The target is a ChbG/HpnK family deacetylase from Bacillota.

Target sequence: MVETKLIIRADDLGYSDAVNIGIERSVHKGIINNVGVMVNMPTTLDGLSMIRDTKVCLGLHVVISSGRPLLNPKFIPSIVDDDGAFLSSADYRKAPNDFVNLDEVILEIEAQYQKFIELVGRKPDYFEGHAVVSDNFFKGLLVVAKCHQLNLLQVTLNSGRPSLLFKGHSLHVFMEGMNKDYNPYQTVLLNR

Starting nanobody, numbered sequentially along the chain: EVQLVESGGGLVQAGGSLRLSCAASGRTFDILAMGWFRQAPGKERTFVARILWSGGSTYYADSVKGRFTISRDNAKNTVYLQMNSLKPEDTAIYYCAAPARGATSASGEYWGQGTQVTVSS

Co-folded model of the target and the binder:
């Protein structure tokens, strides 16, 4: 067997104070080595300050299903509601067809990438998207990641199970963490 | 950085037409889209129209559909708003806005300073 390197991730830095504190504790105990950062949330800067002195990898956790867009919502009407907030995960899942406009979602993904650089002071180590049922969101993530020469680390649901596409192979992902509406922890086993 | 300068505003009689221009300068290859917003006296700024830089997809507020047309000239880095069948309620300061790569503002857009349009009855 080739040497296996373990990627232990926490998602959703910035979601809430409680999530930020949980991530901070897990980073300092050495349990996690990767953190996905949501850049559109009010508590993101506080969360980043809590882990500033650590060596964790920081990824951009692109969100189009919680909070508000960074762009004026009228540039991106396909992914926002009448109040200008992002549509919910349920809205994307319930739709009979993918209503996400690819060019519009690319605009917002790019805005979130630039916000990451503003908040963190450097490029993300990788891209990922918060799970949303939309092929055009996935395509948008690939376009923007490629434009900036960054890897996309995207967990998708395959028959209700999370999976990661890596070099043409679908890998099952074992998610650790909370039993609630969100899961800030993720474990991926990669054979190199 | 990107700078946006609006022009073409003025006084026009109801039923008349105007063409607004928004010229972009600076790092214009970073522009992803451009749009028009307007602010009437004592009211909040509202959306008018936007055009995506790639592909040219347009989107209009309901209040201007069929009367206003947004277009672009990529060679001149300029977006136009052709306003036909103008009404007194179209009276406002018209602002240009552009999402762009490398924008460091909180909103991710650059904004112009605006041009006044006044429609008399």
């Amino acid at each position: 067997m080739v040497e296996t390197k373990l990627i232990i991730r926490a998602d959703d830095l910035g979601y809430s104070d409680a999530v930020n504190i949980g991530i901070e504790r897990s980073v300092h105990k050495g349990i996690i080595n990767n953190v996905g950062v949501m850049v559109n949330m009010p508590t993101t800067l506080d969360g980043l300050s809590m882990i500033r002195d650590t060596k964790v990898c920081l990824g951009l956790h692109v969100v189009i299903s919680s909070g508000r867009p960074l762009l004026n919502p009228k540039f991106i009407p396909s992914i926002v509601d009448d109040d200008g907030a992002f549509l919910s995960s349920a809205d994307y899942r319930k739709a009979p067809n993918d209503f996400v406009n690819l060019d519009e979602v690319i605009l917002e993904i790019e805005a979130q990438y630039q916000k990451f650089i503003e908040l963190v002071g450097r490029k993300p180590d990788y891209f990922e998207g918060h799970a949303v049922v939309s092929d055009n969101f996935f395509k948008g993530l690939l376009v923007v990641a490629k434009c900036h020469q960054l890897n996309l680390l995207q967990v998708t649901l395959n028959s209700g199970r999370p999976s990661l596409l890596f070099k043409g192979h679908s890998l099952h992902v074992f998610m650790e963490g909370m039993n609630k509406d969100y899961n800030p922890y993720q474990t991926v086993l990669l054979n190199r | 950085e990107v700078q946006l300068v609006e022009s073409g505003g003025g006084l026009v009689q109801a039923g008349g037409s105007l063409r607004l221009s928004c010229a972009a300068s600076g790092r214009t290859f970073d522009i992803l889209a451009m749009g028009w917003f307007r602010q009437a006296p004592g009211k909040e700024r509202t959306f008018v129209a936007r055009i995506l830089w790639s592909g040219g997809s347009t989107y209009y507020a309901d209040s201007v559909k069929g009367r206003f047309t947004i277009s672009r000239d990529n060679a001149k880095n300029t977006v136009y708003l052709q306003m036909n069948s103008l009404k007194p309620e179209d009276t406002a300061i018209y602002y240009c806005a552009a999402p762009a790569r490398g924008a460091t503002s909180a909103s991710g857009e650059y904004w112009g300073q605006g041009t006044q349009v006044t429609v008399s009855s």

All structures and effects on binding described here are computed, not measured.

What happens with L52→R, which replaces a CDR2 leucine resting against target D103?

Prediction: The variant underperforms badly in silico, and no reliable binding pose emerges. Although arginine could pair with aspartate, its long, charged side chain probably fits poorly here.

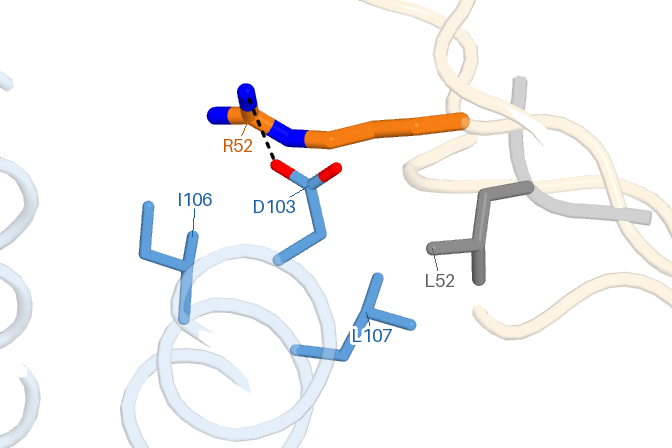
L52→R near target D103, I106 and L107, with the old side chain gray, the new one orange and target residues blue. The close-ups each come from a single predicted structure, whose polar contacts are dashed; the text follows the consensus of the predictions, so the two can differ.

CDR1 residue L32 lies against target L107 and E110. What does L32→N do?

Prediction: Predicted binding is essentially unchanged, and the parent sequence stays. Asparagine keeps the contact with target L107 but loses E110, suggesting that a hydrophobic side chain is not essential here.

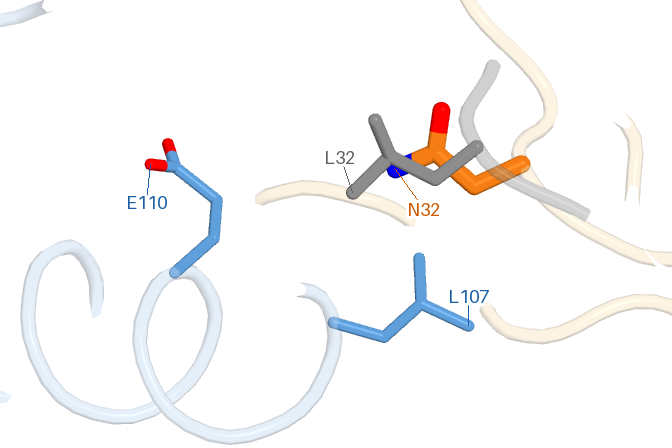
L32→N beside target L107 and E110.

How does L52→I fare, reshaping the side chain that meets target D103?

Prediction: Predicted affinity rises, and this variant becomes the parent sequence. Isoleucine retains target D103 and also reaches L107. Branching closer to the backbone may put its nonpolar surface in a better place against this helix.

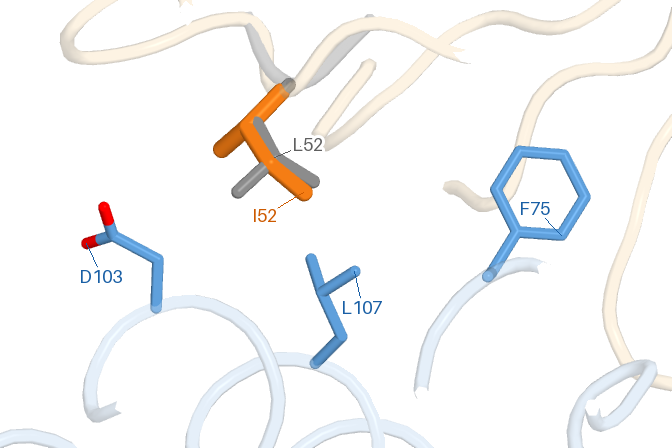
L52→I with target F75, D103 and L107.

In CDR3, A106 only grazes target L70. What follows from A106→G?

Prediction: Computed binding stays about the same, so the mutation is not kept. Glycine brushes target L70 and K115, and the missing methyl group seems to matter little in this setting.

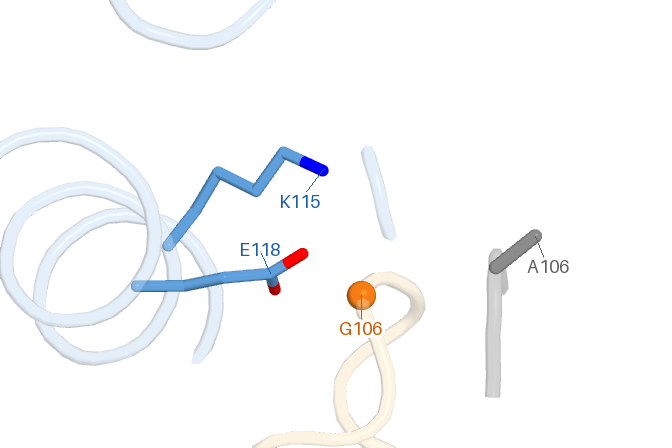
A106→G near target K115 and E118.

CDR2 residue Y59 rests on target P77. What is the effect of Y59→H?

Prediction: The mutation is predicted to weaken binding and is dropped. Histidine still meets P77, but its smaller, more polar ring may cover the proline less well.

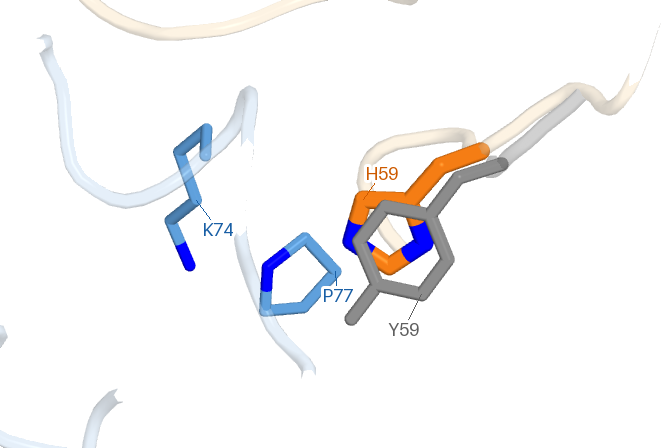
Y59→H beside target K74 and P77.

What about M34→W, at a CDR1 position in marginal contact with target F75?

Prediction: Predicted affinity falls sharply, so methionine stays. The complex cannot be modelled with confidence. This residue usually points into a nanobody's core, where tryptophan could disturb the support for the loops.

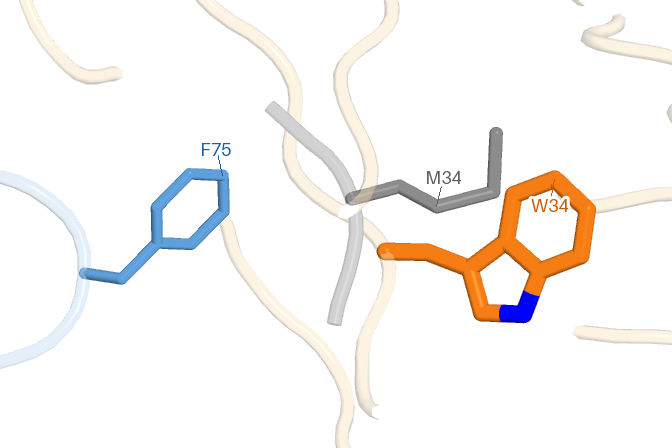
M34→W near target F75.

Binder A33 contacts target F75 and L107, while binder G108 skims L70 and L71. Binder R50 lies against F75, hydrogen-bonds to its backbone and forms a salt bridge with target E104. How does A33→P/R50→K/G108→F perform?

Prediction: Predicted binding is greatly reduced, with no dependable pose, and all three mutations are discarded. Lysine may fail to reproduce arginine's polar network, proline may strain CDR1, or phenylalanine may crowd CDR3. Their effects cannot be separated.

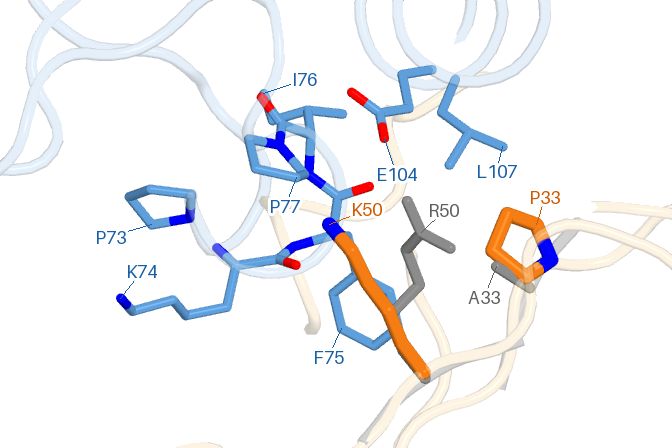
A33→P/R50→K overlaid on the parent's pose, near target residues including F75, E104 and L107.

CDR3 residue S107 lightly touches target L70, L71 and N72. What does S107→V bring?

Prediction: This variant strongly outperforms the parent sequence in silico and replaces it. Valine settles against target A111 and Q114, probably giving that helix a compact nonpolar partner that serine cannot supply. Contacts also shift elsewhere: binder R50, S57 and A106 gain packing against target E104, D103 and K115, respectively, while some packing at target L71, N72 and F75 is lost.

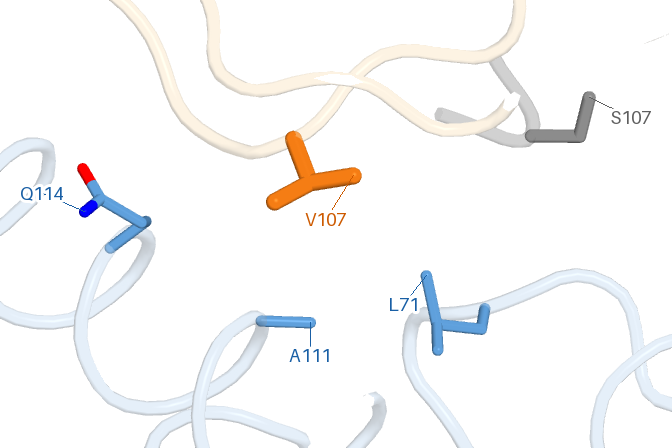
S107→V with both binders overlaid in the variant's pose, near target L71, A111 and Q114.

CDR2 residue W53 has no consistent contact with the target. What comes of W53→L?

Prediction: Modelled affinity falls steeply, and tryptophan is retained. Leucine makes no lasting contact either. Binder R101 gains packing with target E110, but binder F37, R50 and S57 lose theirs with K74, E104 and D103. The effect appears indirect, perhaps because tryptophan helps shape CDR2.

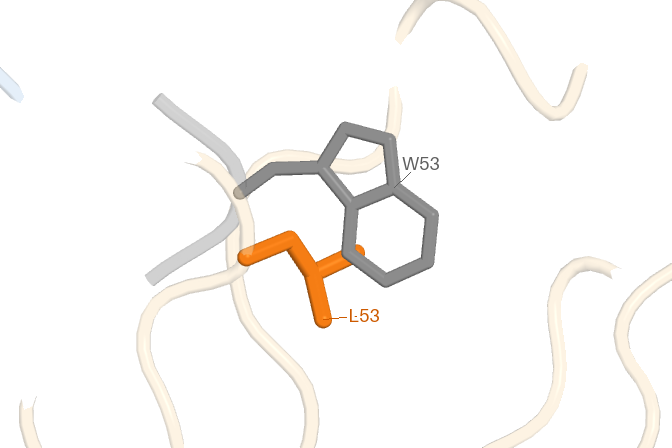
W53→L, with no target residue close enough to be drawn.

How does Y59→W fare, enlarging the ring that sits on target P77?

Prediction: It is predicted to weaken binding severely and is set aside. No convincing pose is found. Since histidine also underperforms, tyrosine seems to offer a size and shape that neither alternative matches.

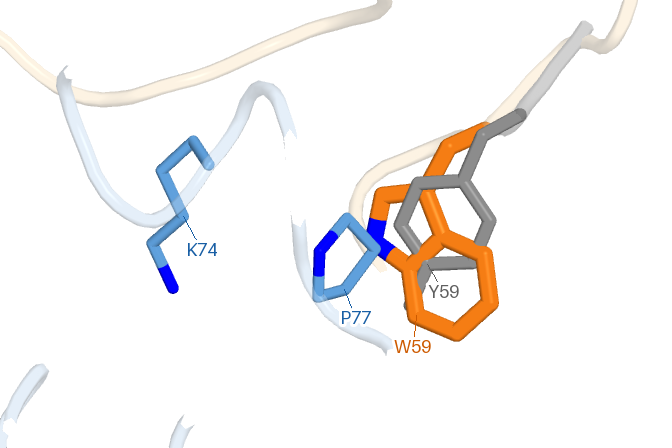
Y59→W beside target K74 and P77.

Binder A106 now contacts target K115 and E118, and its backbone hydrogen-bonds to E118. What does A106→W do?

Prediction: Predicted binding is much reduced, leaving the parent sequence in place. The variant has no reliable placement on the target, plausibly because an indole is too bulky where CDR3 runs close to the helix.

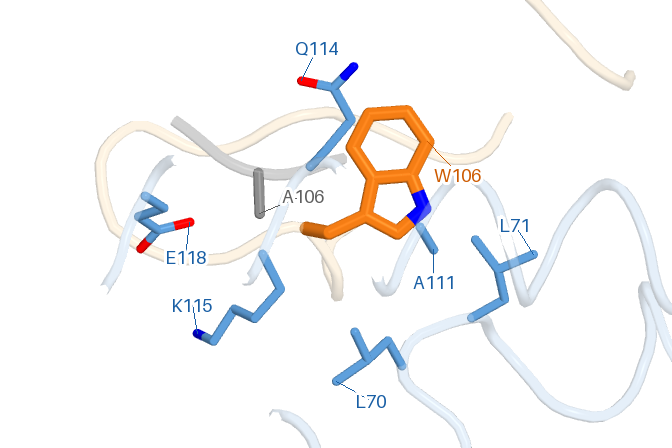
A106→W amid target residues including Q114, K115 and E118.

CDR3 residue E109 lies against target N72 and hydrogen-bonds to it. What is the result of E109→Q?

Prediction: The variant underperforms by a wide margin in silico, so glutamate stays. Glutamine leaves N72 for target F75, and several other contacts rearrange. The charged carboxylate may be the better acceptor for the asparagine's amide, helping to position the binder.

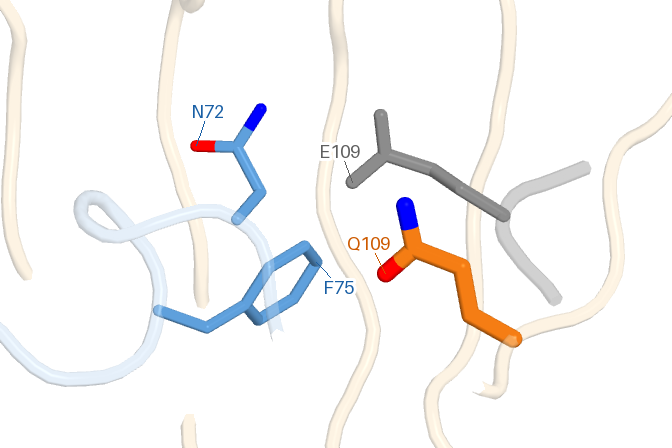
E109→Q with target N72 and F75.

Binder A33 rests against target F75, binder A97 grazes it, and binder V107 meets target A111 and Q114. What happens with A33→S/A97→P/V107→E?

Prediction: There is a large fall in predicted affinity, and none of these mutations is kept. No trustworthy pose remains. Placing a charge at valine's packing site is a plausible cause, but the serine or proline could also be responsible.

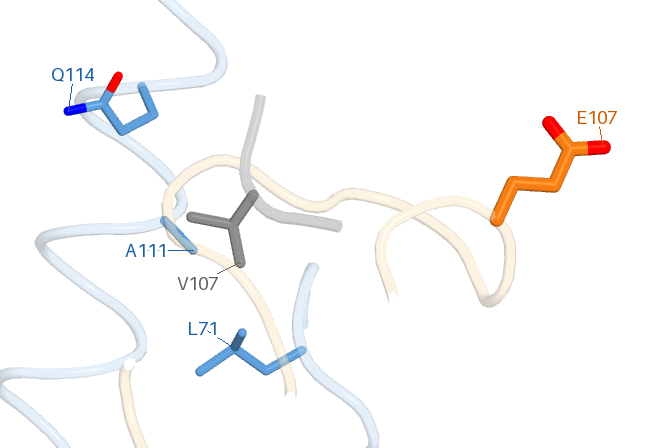
V107→E overlaid on the parent's pose, near target L71, A111 and Q114.

In CDR3, S105 skims target E118, A106 contacts target K115 and E118 with a backbone hydrogen bond to the latter, and G108 has no regular partner. How does S105→G/A106→G/G108→K perform?

Prediction: Predicted binding is improved, and all three mutations enter the parent sequence. G106 forms a backbone-to-backbone hydrogen bond with target Q114, G105 brushes target Q114, I117 and E118, and K108 finds no stable partner. The glycines may let the loop fit the helix more closely. No single mutation can take the credit, however, and A106→G alone is neutral in an earlier parent sequence.

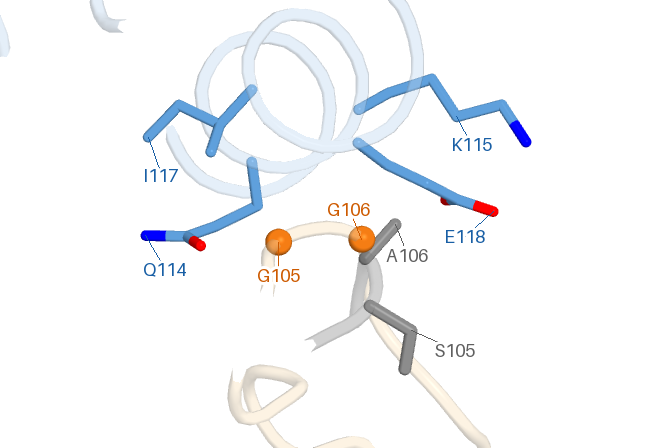
S105→G/A106→G beside target Q114, K115, I117 and E118.

CDR2 residue G55 makes only faint contact with target D103. What does G55→N change?

Prediction: Predicted affinity holds roughly level, and glycine is kept. Asparagine hydrogen-bonds to D103, but binder I52 and S57 lose their packing with target E104 and D103, which may cancel the gain.

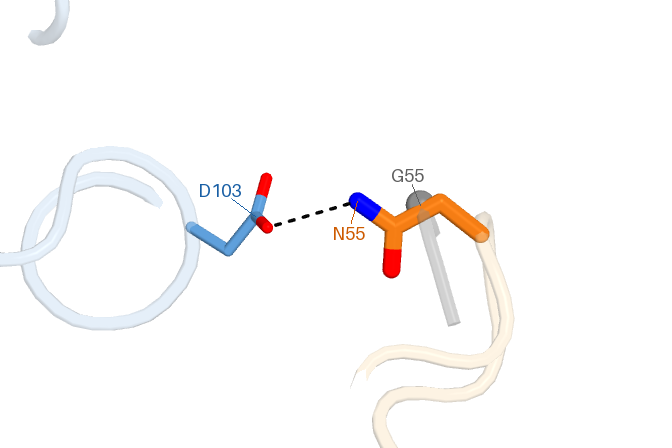
G55→N next to target D103.

Binder G106 shares a backbone hydrogen bond with target Q114. What follows from G106→Y?

Prediction: Computed binding is reduced, and the mutation is not adopted. Tyrosine lies against target E118, but the bond to Q114 disappears. Together with the tryptophan variant, this suggests that a close backbone approach matters more here than a large side chain.

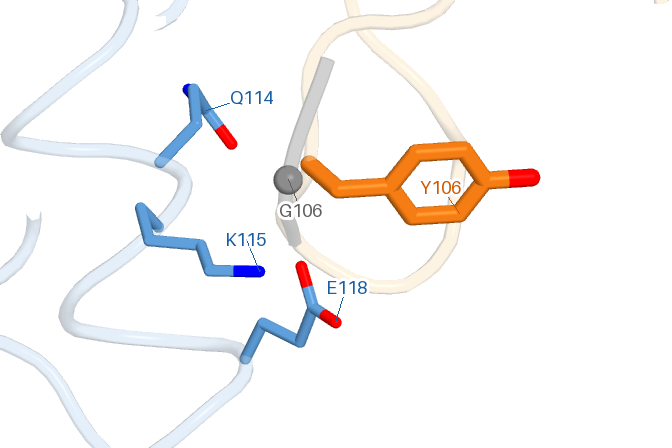
G106→Y near target Q114, K115 and E118.

The best design overall carries L52→I/S105→G/A106→G/S107→V/G108→K. It far outperforms the starting nanobody in silico, and its interface is modelled with confidence.

Final sequence: EVQLVESGGGLVQAGGSLRLSCAASGRTFDILAMGWFRQAPGKERTFVARIIWSGGSTYYADSVKGRFTISRDNAKNTVYLQMNSLKPEDTAIYYCAAPARGATGGVKEYWGQGTQVTVSS

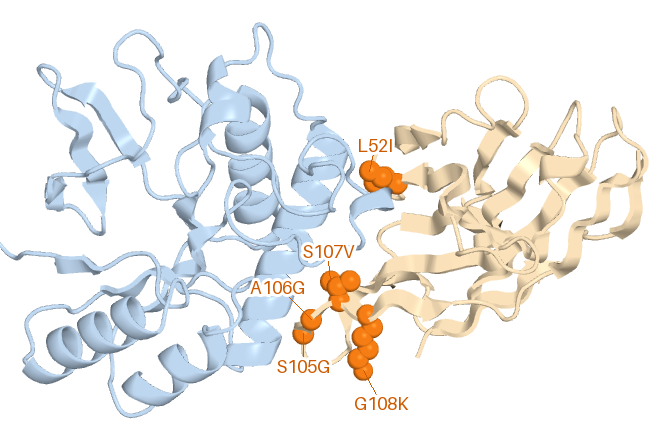
The whole final complex, with the target pale blue, the binder pale orange and side chains that differ from the start as orange spheres.

The predictions favor a binder that surrounds target F75 with A33, F37, R50 and P99, while binder F37 and F47 cover target K74 and R50 forms a salt bridge with target E104. Nearby, they favor tyrosine at binder position 59 against target P77, and glutamate at 109 to hydrogen-bond with target N72.

Along the target helix from D103 to E118, compact, branched nonpolar side chains do well: isoleucine at binder position 52 and especially valine at 107. Binder R101 adds a salt bridge to target E110, and a small residue at binder position 106 lets the backbone hydrogen-bond to the helix. Binder positions 32 and 55 tolerate asparagine without benefiting from it.

In the binder, the predictions argue against arginine at 52, bulky aromatics at 106, histidine or tryptophan at 59, and glutamine at 109. They also favor keeping M34 and W53, which appear to matter despite having little contact with the target.